# Mutating a minibinder against a type I restriction-modification specificity domain

The target is a type I restriction modification DNA specificity domain-containing protein from the Terrabacteria group: MGEKELIPAIRFKGFTDPWEQRKISNYLQESKIEGGSGDVAQKLTVKLWGKGVVKKNDYGGSKSTKYFRREAGQFIYSKLDFLNGAFGVIPNELAGYESTADLPAFDVTSLNAKYLLLFVSQEKFYIKQGMIADGSRKAKRIHVGTFLTMPVLVPTLEEQNVIVATFNELESLIALHQRKLTVRANLLFRWGL

The starting binder has 63 residues and three helices: SIPAAFFVRFLVLASENKDDPEIRKKAIKYLNKYFDVDIDEDDVDDVLDDVMNEIKKEAEKLR

A model of the two together, with the target as the first chain:
Amino acid sequence: MGEKELIPAIRFKGFTDPWEQRKISNYLQESKIEGGSGDVAQKLTVKLWGKGVVKKNDYGGSKSTKYFRREAGQFIYSKLDFLNGAFGVIPNELAGYESTADLPAFDVTSLNAKYLLLFVSQEKFYIKQGMIADGSRKAKRIHVGTFLTMPVLVPTLEEQNVIVATFNELESLIALHQRKLTVRANLLFRWGL
Amino acid sequence: SIPAAFFVRFLVLASENKDDPEIRKKAIKYLNKYFDVDIDEDDVDDVLDDVMNEIKKEAEKLR
């Protein structure tokens, strides 16, 4: 079935090539660098609905729980919260932090990892693919083997980079808007008005 | 699509920030920079209305 554009032919300037469907496995290799046990590991977790990768301030875990070391730029998802949009890319400040096998991480090649994050964070992707794999909205774990078979639409790397750059500028505008509201409120407070 | 979603988000930012020239000008600048359009401040609300009407038409086709 051909894809219907809600706004026909809206593309980034200069890009006319059709997007190609590929398997995610073409671009991801699972990373299993051995880390510490749960009682000593510096832990990270993946927030729901694309809210990113954050450190987990969890003091004291089980010595029997195996953790794996993660590196900046790796793609990561939550097996349990796949249907809740729990995807991320490991930021530089969390390089070397660790997660269990329930938060698997992958080296990304021949694909912009942040583009992949944007693609899989679409509700229509993760709801549809998670329901196909599990048959319900209360999906159990979406295992690595299943995730790697899922389709991704892949523009040229140049277009992927423009998509990511555009997203970064959009986020900057949203942050600027909220910052200006905070500054205005602080000025009014300072003057006692 | 991802490009369409970003297009709409910039338009909404421009439309909702009529009283904030920094945000409004940047949103319009990025629209013209990244998309093959030529939008000025006077066009924003009309373009947004056209886009929203097209989204409604496409949604009705899928019913």

The site combines a target loop carrying I10, F12 and W19, a patch around L118 and F119, and a helical face running from V162 to H177. The binder's first two helices make most of the contacts. All structures and binding effects here are computed, not measured. Each variant is built on, and compared with, the template: the best design up to that point.

## Helix 1 and its partners in helix 2

The first variant is F6M. Binder F6 rests against target I163, T166 and F167. From what the model says, F6M likely enhances binding, and it enters the template. M6 keeps those partners and adds target L170, perhaps because a flexible chain follows this hydrophobic surface better than a rigid ring.

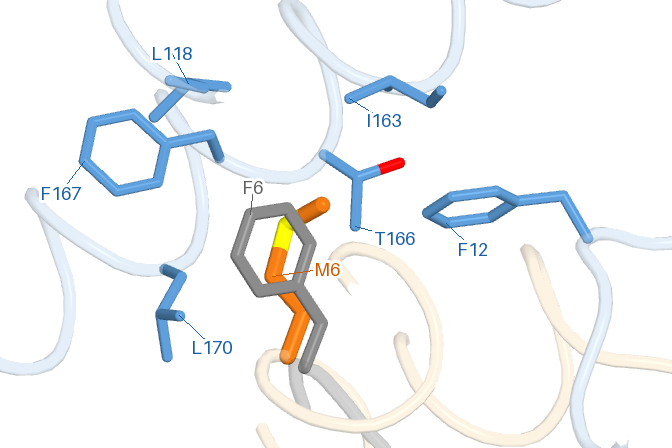
F6M near target I163, T166, F167 and L170, with the old side chain gray, the new one orange and target residues blue. In every panel, a dashed line is a polar contact in that particular model; only those that persist from model to model count as bonds in the text.

I2Y replaces an isoleucine lying against target L118, F119 and Q122. With I2Y, the binder appears in the model to bind less tightly, so I2 stays. The variant cannot be placed reliably, but a larger ring with a polar tip may fit this patch poorly.

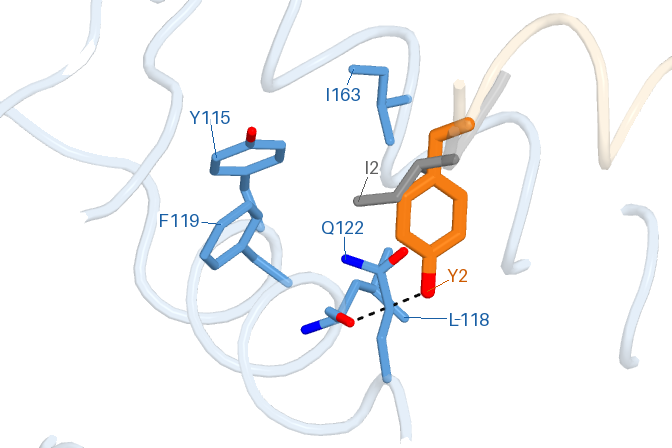
I2Y near target L118, F119 and Q122.

Next is S1N/F10G/I23V. Binder S1 grazes target Q122 and K124, F10 covers T166, L170 and L173, and I23 meets L176 and H177. Swapping in these mutations is predicted to leave a far weaker binder, and the template stands. Again the pose is uncertain. Glycine removes a hydrophobic side chain and tends to destabilize helices, making F10G a suspect, though it is not tested alone.

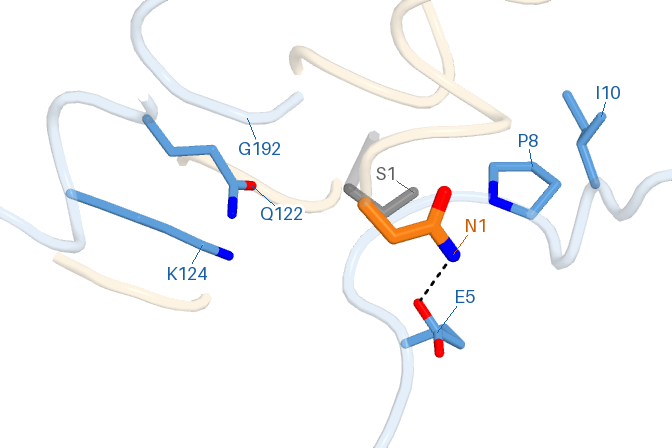
S1N near target Q122 and K124.

In P3I/A4V/Y30I, the outgoing P3 touches target F12 and W19, A4 touches target I10, and Y30 contacts target L173 and hydrogen-bonds to E169. Computed binding comes out stronger than for the template, and all three mutations are kept. I3 now also reaches target I10, R11 and I163, while V4 stays on I10. I30 retains only nonpolar contact with target E169, and binder Y34 loses its packing against T166 and E169. Fuller burial at position 3 plausibly outweighs these losses, but the credit belongs to the set.

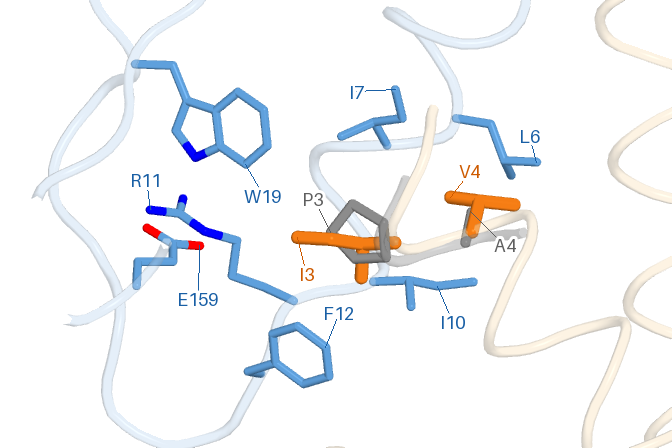
P3I/A4V near target I10, R11, F12 and W19.

## Helix 3, beside the target's N-terminal loop

E54Q removes the charge from a residue with no persistent target contact. Its predicted association with the target is on par with the template's, so E54 remains. Q54 finds no lasting partner either, which probably explains the tie.

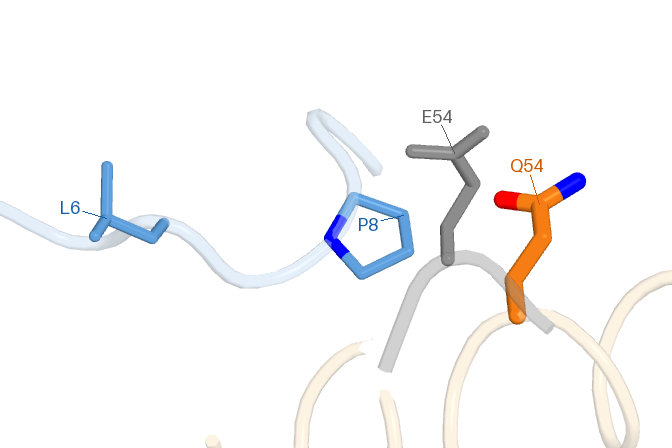
E54Q near target L6 and P8.

I55L alters the neighboring residue, also without a stable contact. From what the model says, it likely has no effect on binding, and it is not adopted. Leucine rearranges the same atoms and still does not engage the target.

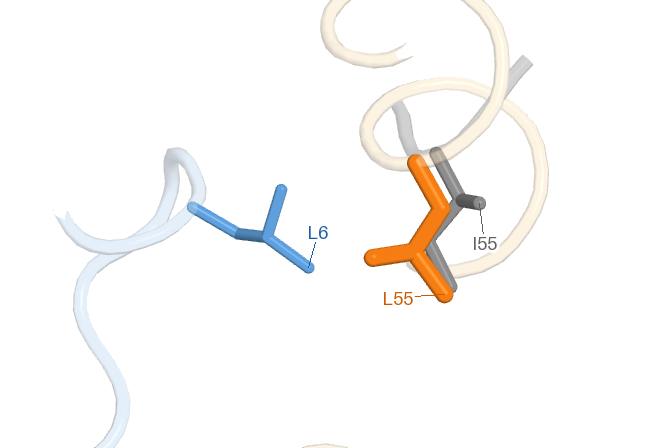
I55L near target L6.

## The middle of helix 1

F10L replaces the ring covering target T166, L170 and L173. With F10L, the binder appears in the prediction to bind far more tightly, and this becomes the template. L10 itself touches only target L170, but its neighbors gain: binder L13 reaches H177, I30 reaches L173, and K33 forms a salt bridge with E169. A smaller hydrophobic side chain may let both helices settle closer to the target, so judge a residue by its surroundings as well as its own contacts.

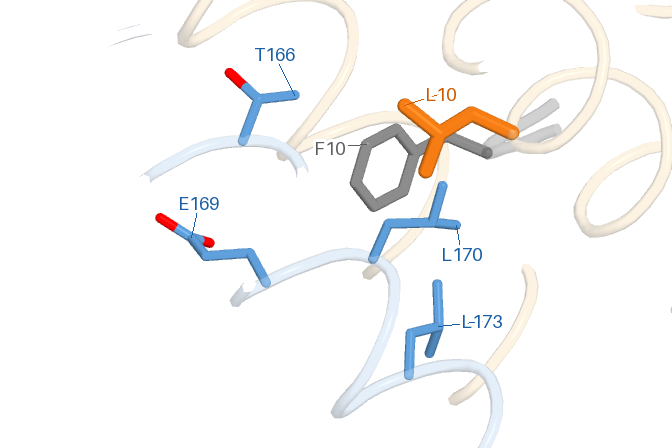
F10L near target T166, E169, L170 and L173.

## Along helix 3

E54Q is tried on this template, where E54 now touches target I7. Swapping it in is expected to leave an equally good binder, and E54 is retained. Q54 loses the contact, suggesting that it contributes little.

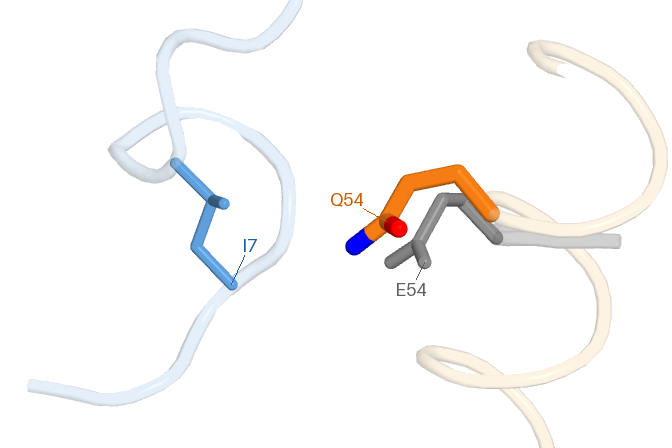
E54Q near target I7.

I55L also returns, with I55 still lacking a regular partner. Modelled binding comes out about equal to the template's, and I55 stays. L55 likewise remains clear of the target.

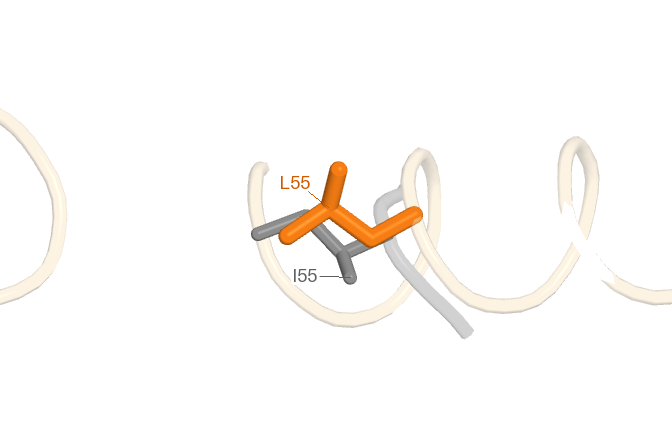
I55L, with no target residue close enough to draw.

N53K puts a positive charge in place of an asparagine outside the interface. The predicted association is on par with the template's, so N53 stays. The lysine gains no target partner, presumably leaving its charge to the solvent.

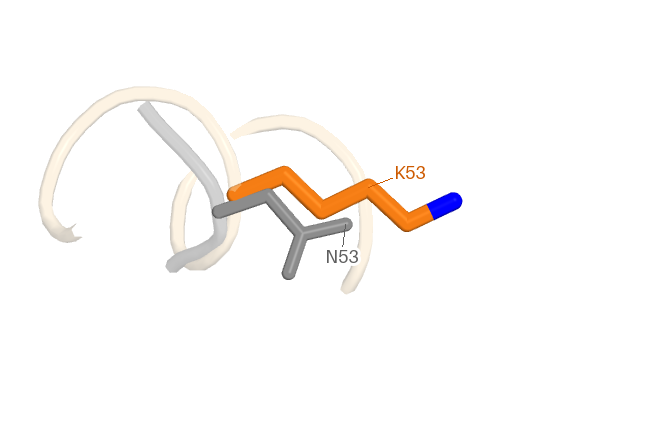
N53K, with no target residue close enough to draw.

D43E lengthens an acidic side chain that also sits off the interface. From what the model says, it likely leaves binding unchanged, and it is not carried forward. The charge is the same, and the added reach brings no contact.

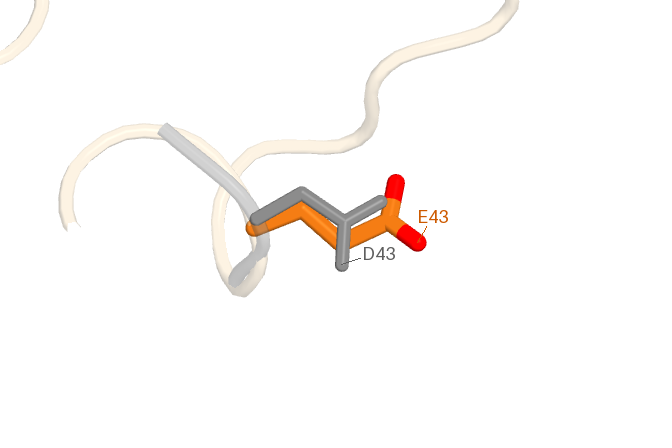
D43E, with no target residue close enough to draw.

## The target helix from E169 to K180, and the binder's periphery

R9H replaces an arginine lying across target L170 and I174. With R9H, the binder appears in the model to bind less tightly, so R9 stays. H9 keeps L170 but misses I174, and binder L13 loses target H177. Arginine's long aliphatic stem probably provides hydrophobic cover that the shorter histidine cannot.

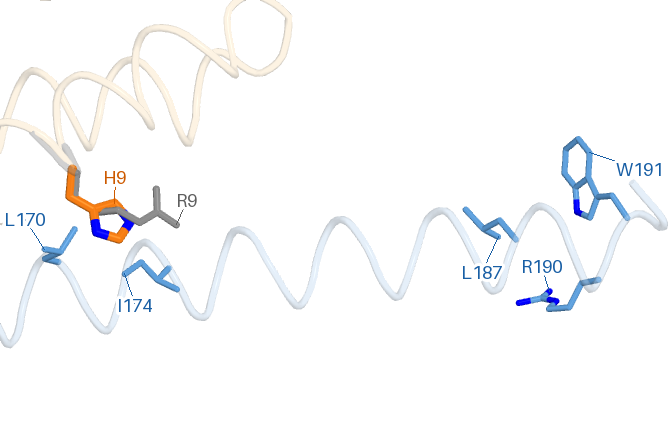
R9H near target L170 and I174.

L13V/D20E/D38Q follows. Binder L13 contacts target L173 and H177, D20 forms a salt bridge with target K180, and D38 has no consistent partner. Swapping in this set is predicted to leave a weaker binder, and the template is unchanged. V13 trades H177 for target L181, E20 merely brushes R179, and Q38 stays free. Binder V4 gains target I10, but R9 loses I174, E22 loses L176, and N17 loses its hydrogen bond to H177. Loosening at this end of the target helix could explain the result, though no single mutation can be blamed.

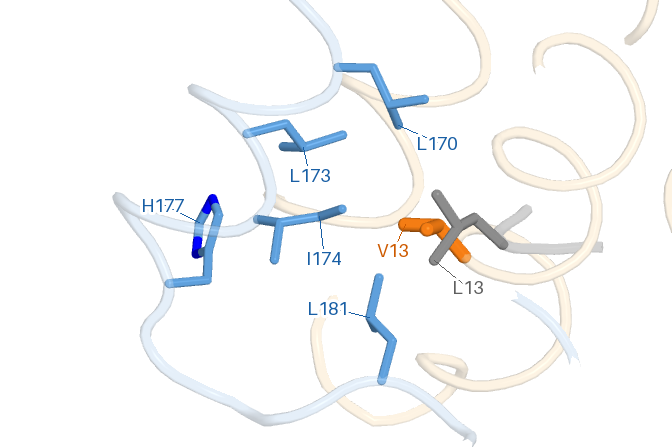
L13V near target L173, H177 and L181.

V12K/K25D/L62E changes three residues that have no sustained contact with the target. Computed binding comes out stronger than for the template, and all three are adopted. The new residues make no steady contacts either. Binder V4 picks up target I10, but it also did so in the previous variant, so the contacts do not explain the gain. Replacing possibly exposed hydrophobic residues with charged ones may favor the binder's fold.

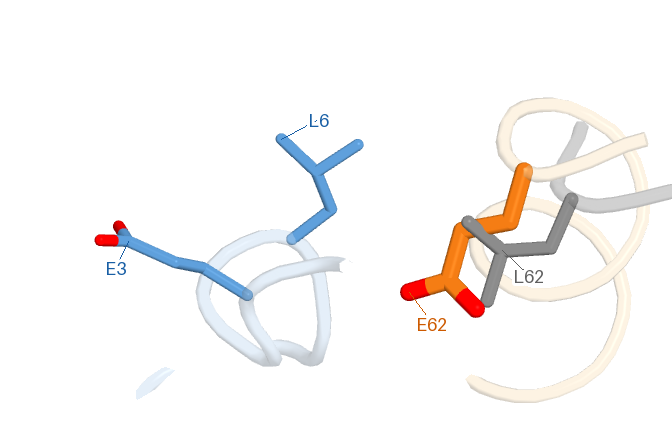
L62E near target E3 and L6.

In L10I/E22Q/I23L, the outgoing L10 touches target L170, E22 lies against L176 and pairs with K180, and I23 spans L173, L176, H177 and K180. The predicted association is strongly disfavored relative to the template, which stands. The isoleucine at binder position 10 keeps L170, but Q22 disengages and L23 holds only L173 and H177. Binder N17, K26 and E58 also lose packing against target H177, L176 and I7, respectively. The missing salt bridge and altered side-chain branching may both matter, but their effects cannot be separated.

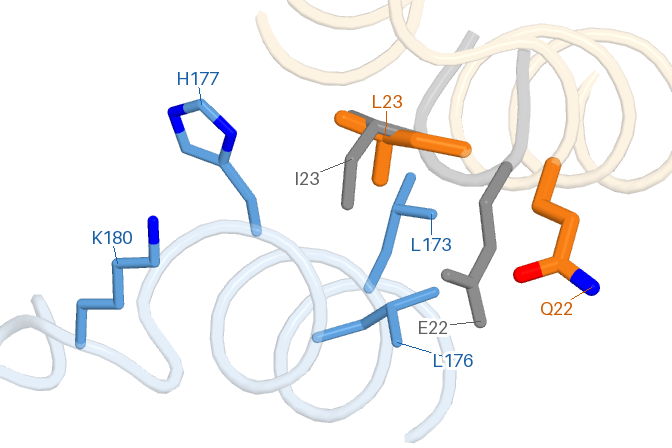
E22Q/I23L near target L173, L176, H177 and K180.

R9E/K33L/E62N alters R9, which covers target L170 and I174, K33, which pairs with target E169, and the unengaged E62. From what the model says, this set likely diminishes binding, and it is dropped. E9 misses I174, as H9 did, L33 only skims target K13, and N62 stays free. Binder K26, Y34 and E58 lose target L176, A165 and I7, respectively. Shorter reach at position 9 and the broken salt bridge are both plausible causes.

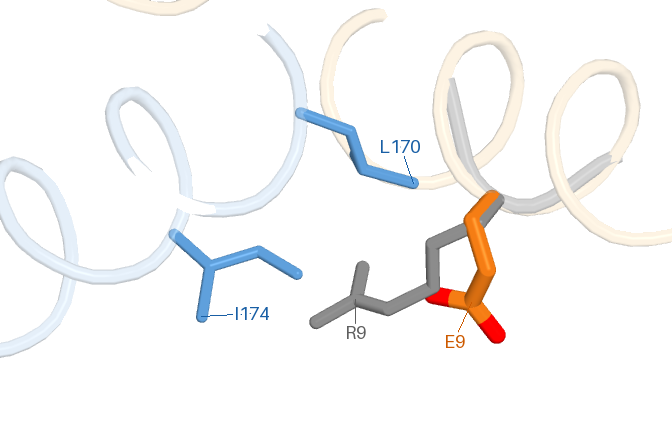
R9E near target L170 and I174.

## The whole interface

The best design carries P3I/A4V/F6M/F10L/V12K/K25D/Y30I/L62E. It is predicted to bind far better than the starting binder, with a confidently modelled interface: SIIVAMFVRLLKLASENKDDPEIRDKAIKILNKYFDVDIDEDDVDDVLDDVMNEIKKEAEKER

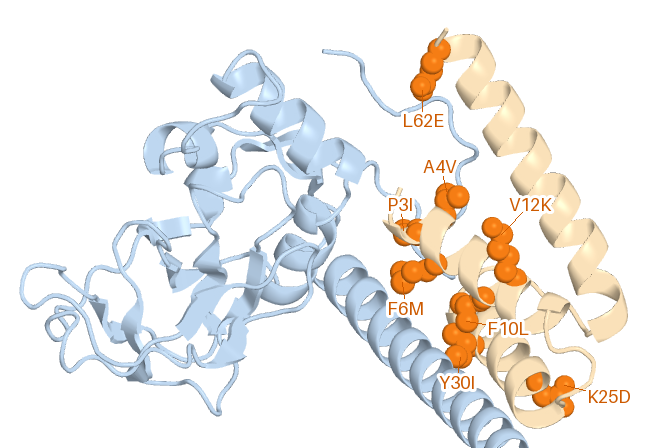
The final complex, with the target pale blue, the binder pale orange and side chains that differ from the start as orange spheres.

The predictions favor a hydrophobic, largely aliphatic face on helix 1: I2 against target L118 and F119, I3 against F12 and W19, M6 between I163 and L170, and L10 on L170. The clearest single gain comes from leucine in place of phenylalanine at position 10. Position 9 appears to need arginine's reach to target I174, while binder L13 and I23 cover the stretch from L173 to H177.

Polar contacts border this core. Binder D20 and E22 pair with target K180, D20 also with R184, and K33 with E169, while N17 hydrogen-bonds to H177. Binder Y34 lies against target F12 and V162, and N32, Y34 and D36 form backbone hydrogen bonds with the target's R11–K13 segment. None of these residues is tested alone.

The predictions disfavor tyrosine at position 2, shorter side chains at position 9, and combinations that disturb positions 10, 13 and 23 or break the salt bridges. The substitutions tried at 43, 53, 54 and 55 make little predicted difference.